Tuning a minibinder against a nuclear transport factor 2 family protein

The target is a nuclear transport factor 2 family protein from Reichenbachiella sp.

Target sequence: MKKILTLLLLLTCSSFGYSQSAPSVQEEEAVKKLVIDTFQSLLSDYDSTKIDTYCTQDFILLEHGEVWNNDTIRYYITQALRNENRASRTNRFEFIKMEKSGDMIWVAYDNWATWTKDGEVVRKMHWLESVVAVKEEDTWKLKMMHSTRIANE

Starting binder sequence: DERVREGLAVLRFFLEVGPGLGDSGAAVALEMAKYRARQRGETLTDEEAEEYVEEAVEEAADDPDLQEAAEEMLAFLRRLRQ

The two are predicted to dock like this:
Amino acid sequence: MKKILTLLLLLTCSSFGYSQSAPSVQEEEAVKKLVIDTFQSLLSDYDSTKIDTYCTQDFILLEHGEVWNNDTIRYYITQALRNENRASRTNRFEFIKMEKSGDMIWVAYDNWATWTKDGEVVRKMHWLESVVAVKEEDTWKLKMMHSTRIANE
Amino acid sequence: DERVREGLAVLRFFLEVGPGLGDSGAAVALEMAKYRARQRGETLTDEEAEEYVEEAVEEAADDPDLQEAAEEMLAFLRRLRQ
């Protein structure tokens, strides 16, 4: 009996490996929605109460040699809200690739933004971006984003 | 170099926050640049921001969006001196 119990413990320990796999359809849709909703809530609606909903506490955004964290995003939202006549921003995404490893999902996508004011388009921008999403208490959150702006035309 | 990099940072803030906002967008971009400096223990003046943006113009020349941002930021910063 003691030898059999020891063997069972060794077999259960040998199952600790991590394997890389594609995300499920449900995971894919959840992480796509996470990306879309993060931009909508934080950078179109300027709702800083959603930072902790979508981002981990240690979230960082890397862009052109700059590092933003959640405090940077909160400060930006505070400043943007001081202008009641700000243009409306909308985003469109095209997802390029998604891979899962353990409780992390990496996503690459194109992001196009359009700013509209008084019925007129006043700016368009395009980024090539990637994020790492992690699962916290059964919900997906962004842990890291890297963004590169692509010049128009 | 470091001054050009600072100027480009201002222009990139403007590209994200400034379009269609006139002076209010430029003011937000400037405030974000000042916040960035404070996080490094520094103080960025309006005059320094103007100088950095002026030095970044040549680096921005091949990027029409950065070039437009530089024109709008410089116009705003020059008006602040009045």

All structures and binding effects described here are computed rather than measured, and the predictions may be mistaken.

The first candidate swaps the binder's aspartate 63 to proline and glutamate 72 to arginine. In silico it greatly underperforms the template, meaning the best design so far, which is replaced only when a candidate outperforms it. Asp63 lies in a loop and forms a salt bridge with the target's Arg149, while Glu72, in helix 4, has no lasting contact. Proline removes that charge pairing and stiffens the loop, but the variant cannot be placed reliably on the target, and either swap could be responsible.

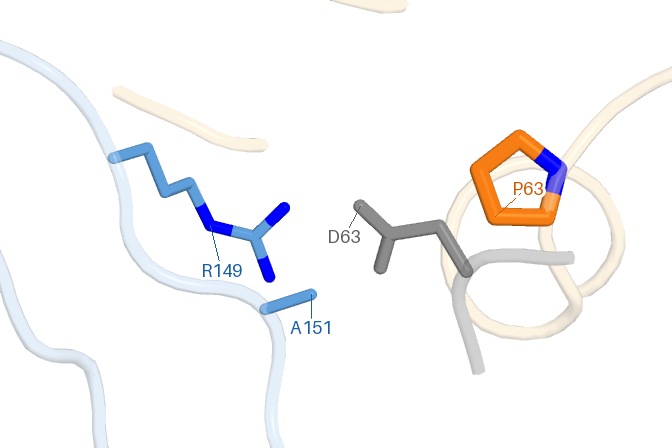
Aspartate 63 to proline near the target's Arg149 and Ala151, with the old side chain gray, the new one orange and target residues blue. The close-ups each come from a single predicted structure, whose polar contacts are dashed; the text goes by what most predictions agree on, which may be fewer bonds.

Swapping serine 24 to glutamate, tyrosine 35 to histidine and glutamate 71 to arginine gives a candidate that matches the template in silico. In helix 2, Glu24 rests against the target's Asn83 as serine does, and His35 keeps the contact with Tyr75 while giving up Thr72. Position 71 stays clear of the target. A smaller aromatic ring appears sufficient at position 35.

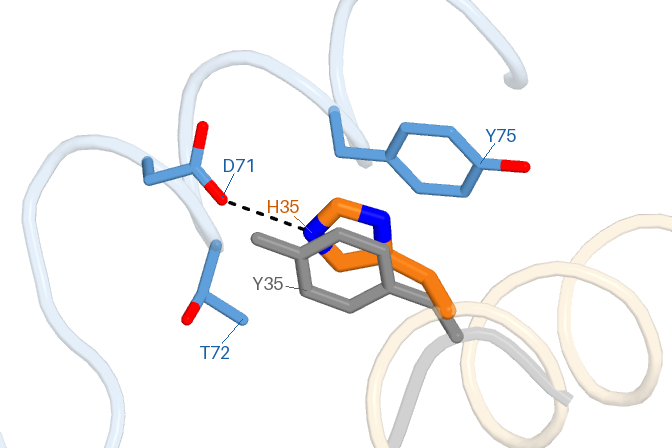
Tyrosine 35 to histidine, with the target's Asp71, Thr72 and Tyr75.

With proline 19 to glutamate and arginine 38 to leucine, the candidate performs on a par with the template in silico. Pro19, in the loop after helix 1, leans on the target's Arg123. Glu19 instead forms a backbone hydrogen bond to it and salt bridges with both Arg123 and Arg149. However, Leu38 cannot keep arginine's hydrogen bond to the target's Tyr75, and as the binder shifts, its Leu15 stops packing against Met125 and Arg149. Gains and losses may cancel.

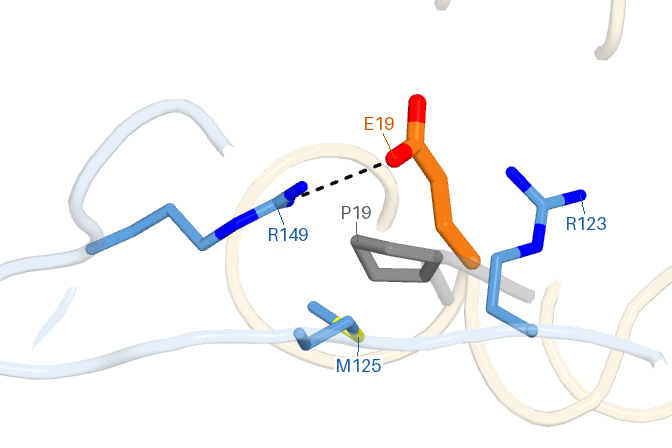
Proline 19 to glutamate by the target's Arg123, Met125 and Arg149, with the old binder overlaid on the new pose.

Arginine 36 to alanine, together with leucine 66 to proline, underperforms by a wide margin in silico. Alanine gives up the salt bridge from helix 2 to the target's Glu66. The binder's Leu66 only grazes the target's Arg149, but it belongs to helix 4, which proline could distort. No dependable binding mode emerges, so the lost charge pair and a disturbed fold both remain possible causes.

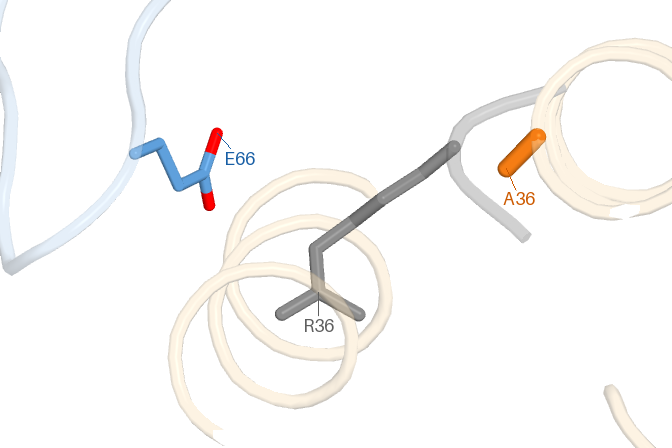
Arginine 36 to alanine, with the target's Glu66.

The next candidate combines tyrosine 35 to histidine with glutamate 72 to tyrosine, and it underperforms severely in silico. Its position on the target is uncertain. Since His35 is tolerated earlier beside the target's Tyr75, suspicion falls on Tyr72. Glu72 has no stable contact to lose, so the interface does not explain the result.

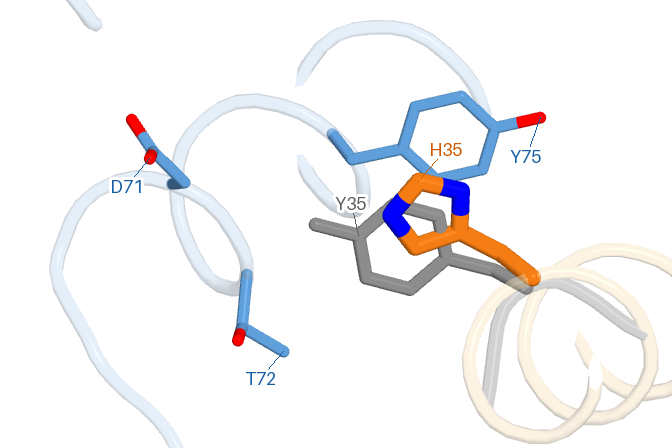
Tyrosine 35 to histidine by the target's Asp71, Thr72 and Tyr75, with the variant overlaid on the earlier pose.

A candidate carrying leucine 15 to tyrosine, methionine 32 to aspartate and aspartate 63 to tyrosine falls far below the template in silico. In the template, Leu15 of helix 1 fits against the target's Met125 and Arg149, Met32 of helix 2 covers Tyr75 and Tyr76, and Asp63 pairs with Arg149. The swaps add bulk at the first site, put a charge against aromatic rings at the second and remove a charge at the third. Any of these could explain why the model finds no convincing complex.

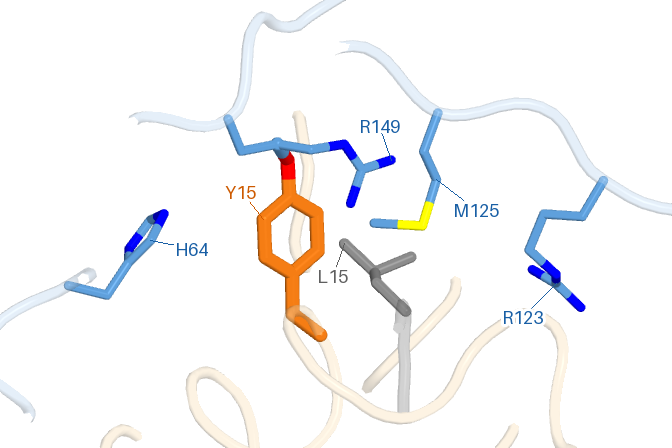
Leucine 15 to tyrosine, with the target's His64, Arg123, Met125 and Arg149.

Leucine 15 to methionine and serine 24 to threonine together underperform heavily in silico. Both swaps are chemically mild, yet the binder no longer docks reliably. Methionine may fit the target's Met125 and Arg149 less snugly than branched leucine, and threonine may sit less well in the helix beside Asn83. The contacts offer no firm explanation.

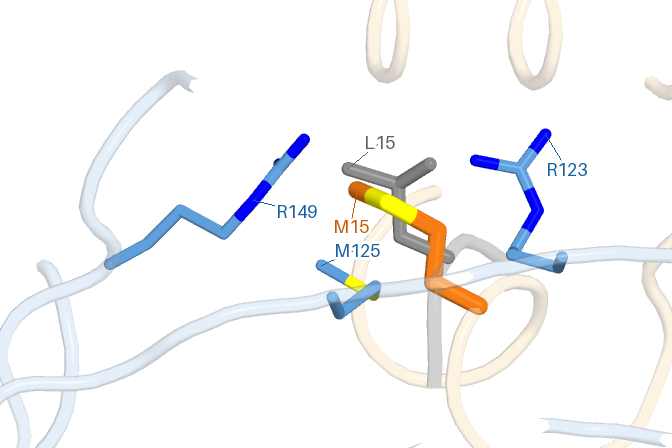
Leucine 15 to methionine, with the target's Arg123, Met125 and Arg149.

When glycine 18 is swapped to glutamine and proline 19 to glycine, the candidate outperforms the template in silico. Gly18, at the end of helix 1, has no lasting contact. Gln18 reaches the target's Tyr46, Ala80, Asn83 and Arg86, hydrogen bonding to Tyr46, Asn83 and the backbone of Ala80. Its amide can both donate and accept hydrogen bonds, which suits this polar site. Gly19 trades packing against the target's Arg123 for a backbone hydrogen bond.

The binder also shifts, so that its Arg5 pairs with the target's Glu66 and its Val10 and Phe13 meet Tyr76. Glutamine is a plausible source of the gain, although glycine's flexibility may help it into place. Both swaps enter the template.

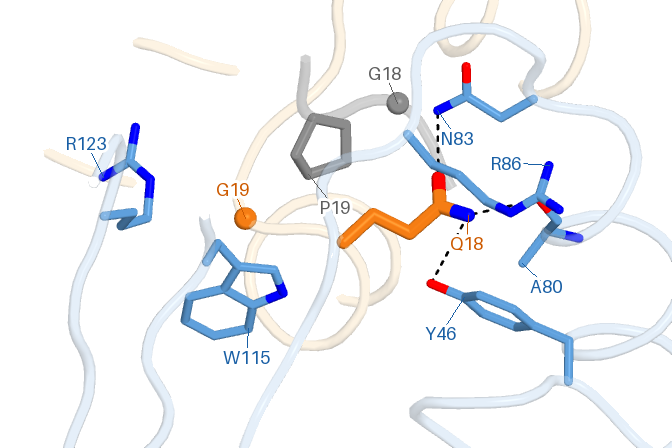
Glycine 18 to glutamine and proline 19 to glycine by the target's Tyr46, Ala80, Asn83, Arg86, Trp115 and Arg123, with the old binder overlaid on the new pose.

Against this template, arginine 12 to glycine with valine 17 to threonine underperforms sharply in silico. Both positions are in helix 1. Gly12 hardly reaches the target's His64, which arginine packs against, and glycine may also loosen the helix. Val17 nestles against the target's Leu43 and Tyr46. Thr17 keeps the backbone hydrogen bond to Trp115 and adds one to Tyr46, but loses the packing. Though similar in shape, threonine is probably too polar here.

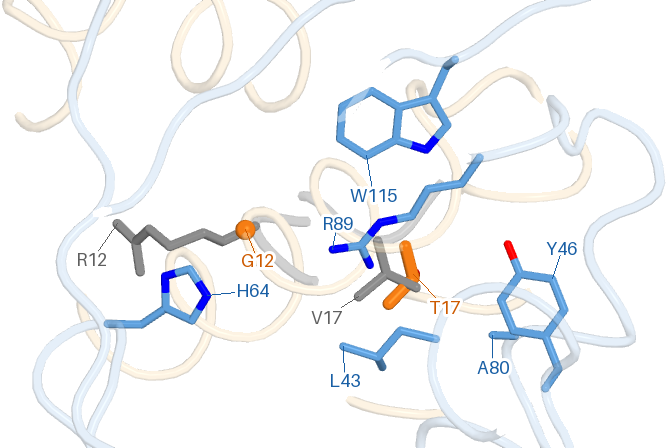
Valine 17 to threonine and arginine 12 to glycine, with the target's Leu43, Tyr46, His64, Ala80, Arg89 and Trp115.

Swapping phenylalanine 13 to valine and glycine 25 to lysine makes the candidate underperform badly in silico, with no trustworthy placement on the target. Phe13 extends from helix 1 across the target's Trp68, Tyr76 and Ala80, a hydrophobic surface that valine is likely too small to cover. Gly25 brings the backbone of helix 2 close enough to hydrogen bond with the target's Asn83, so lysine may crowd that spot.

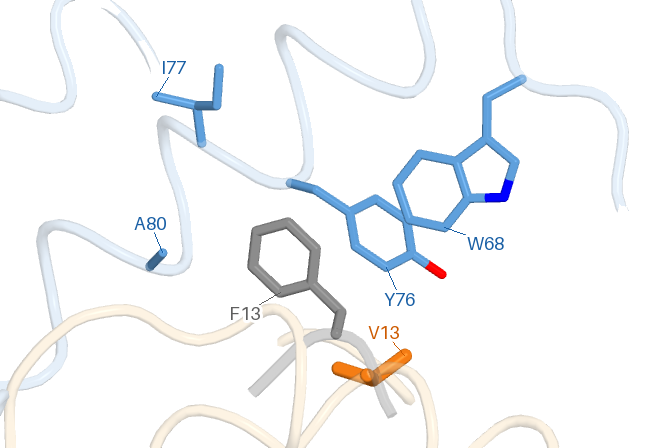
Phenylalanine 13 to valine by the target's Trp68, Tyr76, Ile77 and Ala80, with the variant overlaid on the earlier pose.

Glutamate 16 to aspartate, paired with valine 17 to glycine, also produces a large underperformance in silico. Asp16 preserves the hydrogen bonds to the target's His64 and Trp127, but the shorter side chain no longer packs against His64 or Met125. Gly17 has nothing to offer Leu43 and Tyr46 but its backbone. The binder's Phe13 and Gln18 also lose interactions with the target's Ala80, suggesting that this end of helix 1 needs enough bulk to stay seated.

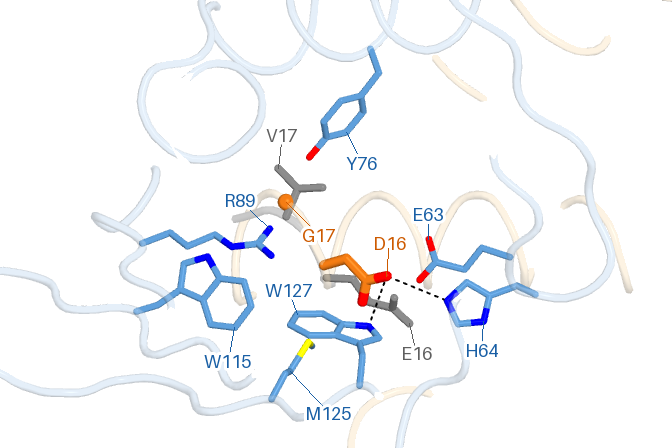
Glutamate 16 to aspartate and valine 17 to glycine, with the target's Glu63, His64, Tyr76, Arg89, Trp115, Met125 and Trp127.

A candidate with serine 24 to glutamate and valine 28 to isoleucine outperforms the template in silico. Glu24 gives up serine's hydrogen bond to the target's Asn83, but gains one to Asn85 and packs against Glu84, despite their like charges. Ile28 keeps valine's contacts with the target's Gln79 and Arg82 and extends to Asn83. The longer side chains seem to fill the space along helix 2 better, though their contributions cannot be separated. Both are carried forward.

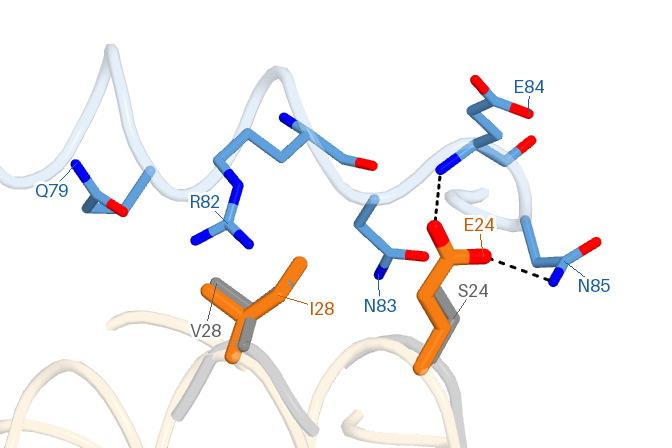
Serine 24 to glutamate and valine 28 to isoleucine, with the target's Gln79, Arg82, Asn83, Glu84 and Asn85.

Valine 17 to threonine, isoleucine 28 to leucine and methionine 32 to alanine together underperform in silico. Thr17 again loses the target's Leu43, and Leu28 no longer reaches Gln79. Ala32 retains only Tyr76 from methionine's contacts with Tyr75, Tyr76 and Gln79. Each swap thins the packing, so the cost may be shared.

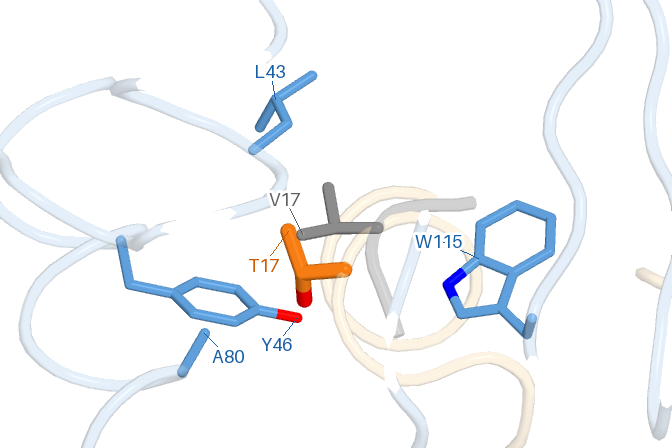
Valine 17 to threonine, with the target's Leu43, Tyr46, Ala80 and Trp115.

The swaps leucine 15 to isoleucine and glutamate 24 to lysine leave performance essentially unchanged in silico, and neither is kept. Ile15 lies against the target's Arg123 and Met125 just as leucine does. Lys24 touches Asn83 but loses the hydrogen bonds to Asn85 and the Glu84 backbone. Those bonds may be dispensable, or relief of the repulsion with Glu84 may offset their loss.

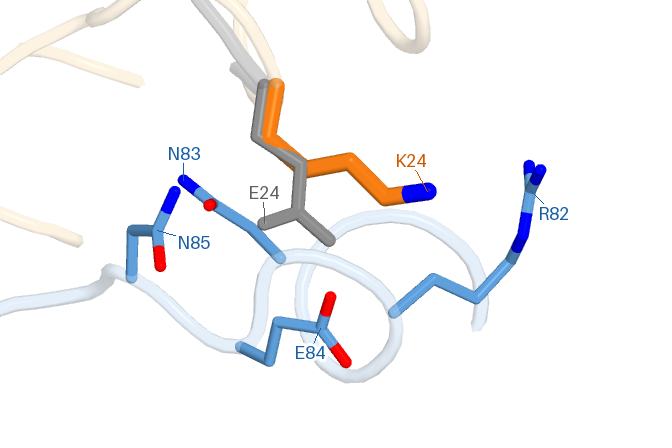
Glutamate 24 to lysine, with the target's Arg82, Asn83, Glu84 and Asn85.

In silico, the combination of glutamate 24 to aspartate and aspartate 65 to glutamate greatly underperforms the template. Asp24 keeps only the contact with the target's Asn83. In helix 4, Asp65 bridges the target's Arg123 and Arg149, whereas Glu65 pairs with Arg149 alone. Because Lys24 sheds the same contacts without apparent cost, position 65 is the likelier cause, though aspartate is also a poor helix former. Keeping the charge does not guarantee keeping the geometry.

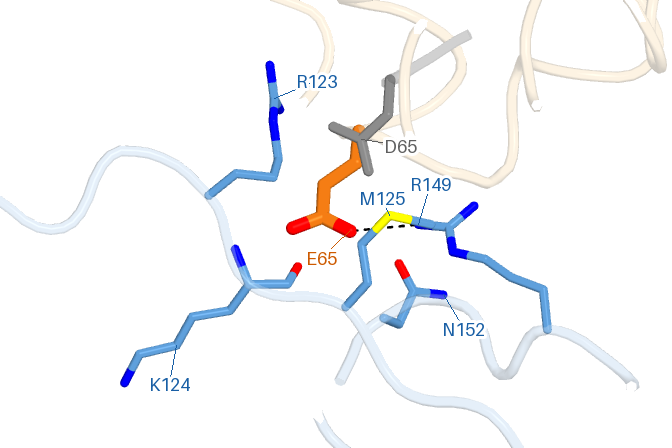
Aspartate 65 to glutamate, with the target's Arg123, Lys124, Met125, Arg149 and Asn152.

Alanine 9 to valine, glutamate 31 to aspartate and tyrosine 35 to histidine yield a candidate that outperforms the template in silico. Ala9, in helix 1, only brushes the target's Glu66, while the larger Val9 packs against both Glu66 and Trp68. Asp31 maintains the salt bridge with the target's Arg82, and His35 stays against Tyr75. Valine's added hydrophobic contact is the most visible gain, although it is not tested alone. All three swaps join the template.

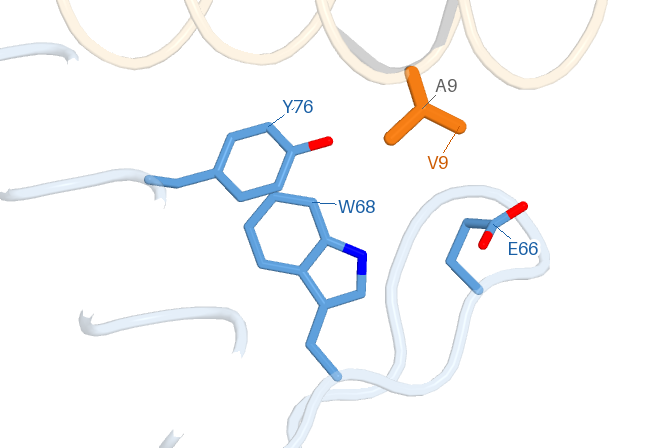
Alanine 9 to valine, with the target's Glu66, Trp68 and Tyr76.

With glutamate 16 to valine, glycine 20 to serine and methionine 32 to glutamate, the candidate underperforms substantially in silico. Val16 escapes the repulsion from the target's Glu63, but forfeits hydrogen bonds to His64 and Trp127 and a salt bridge with Arg149. Ser20 loses glycine's slight touch on the target's Arg123. Glu32 hydrogen bonds to Tyr75, but leaves Gln79 and brings a charge to an aromatic surface. The polar network around Glu16 appears worth more than the repulsion costs.

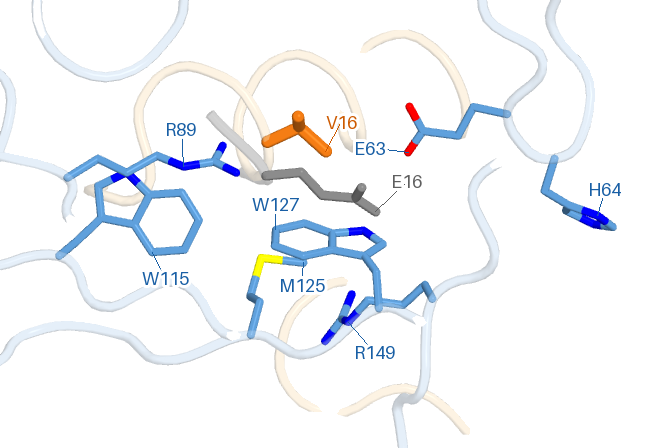
Glutamate 16 to valine, with the target's Glu63, His64, Arg89, Trp115, Met125, Trp127 and Arg149.

The best design overall is the template carrying Val9, Gln18, Gly19, Glu24, Ile28, Asp31 and His35. It far outperforms the starting binder in silico, and its interface is predicted with confidence.

Final binder sequence: DERVREGLVVLRFFLEVQGGLGDEGAAIALDMAKHRARQRGETLTDEEAEEYVEEAVEEAADDPDLQEAAEEMLAFLRRLRQ

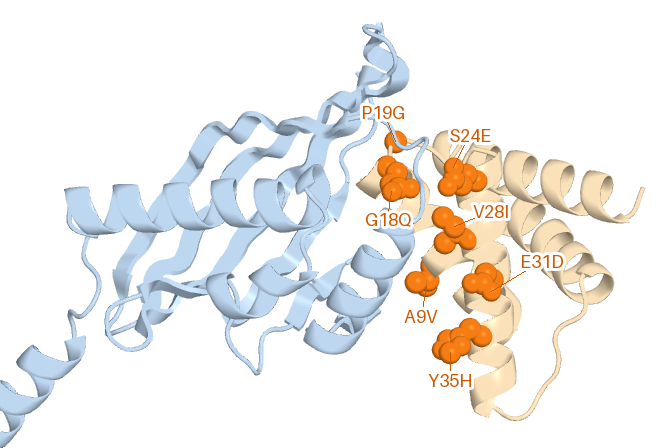
The whole final complex, with the target pale blue, the binder pale orange and side chains that differ from the start as orange spheres.

For this target, the predictions favor a binder whose first helix supplies most of the hydrophobic fit. It needs small branched residues at positions 9 and 10 and an aromatic ring at 13 against the target's Trp68 and Tyr76, leucine or isoleucine at 15 against Met125, and valine at 17 against Leu43 and Tyr46. Polar side chains do best where they reach several partners, as Glu16 does with the target's His64, Trp127 and Arg149, and Gln18, followed by glycine, does with Tyr46, Ala80 and Asn83.

Along helix 2, the modelled preference is for isoleucine at 28 and methionine at 32 over the target's Tyr75 to Asn83 stretch, an acid at 31 facing Arg82, and a ring at 35 beside Tyr75. Position 24 appears to accept either glutamate or lysine. The binder's Asp63, Asp65 and Glu68 complement the target's Arg149 and Arg123.

Because every candidate combines swaps, the warnings are inferences. The predictions argue against shrinking positions 13, 16 or 17, making 17 polar, putting alanine or an acid at 32, lengthening Asp65, replacing Asp63 or Glu72, and introducing proline or glycine within the helices.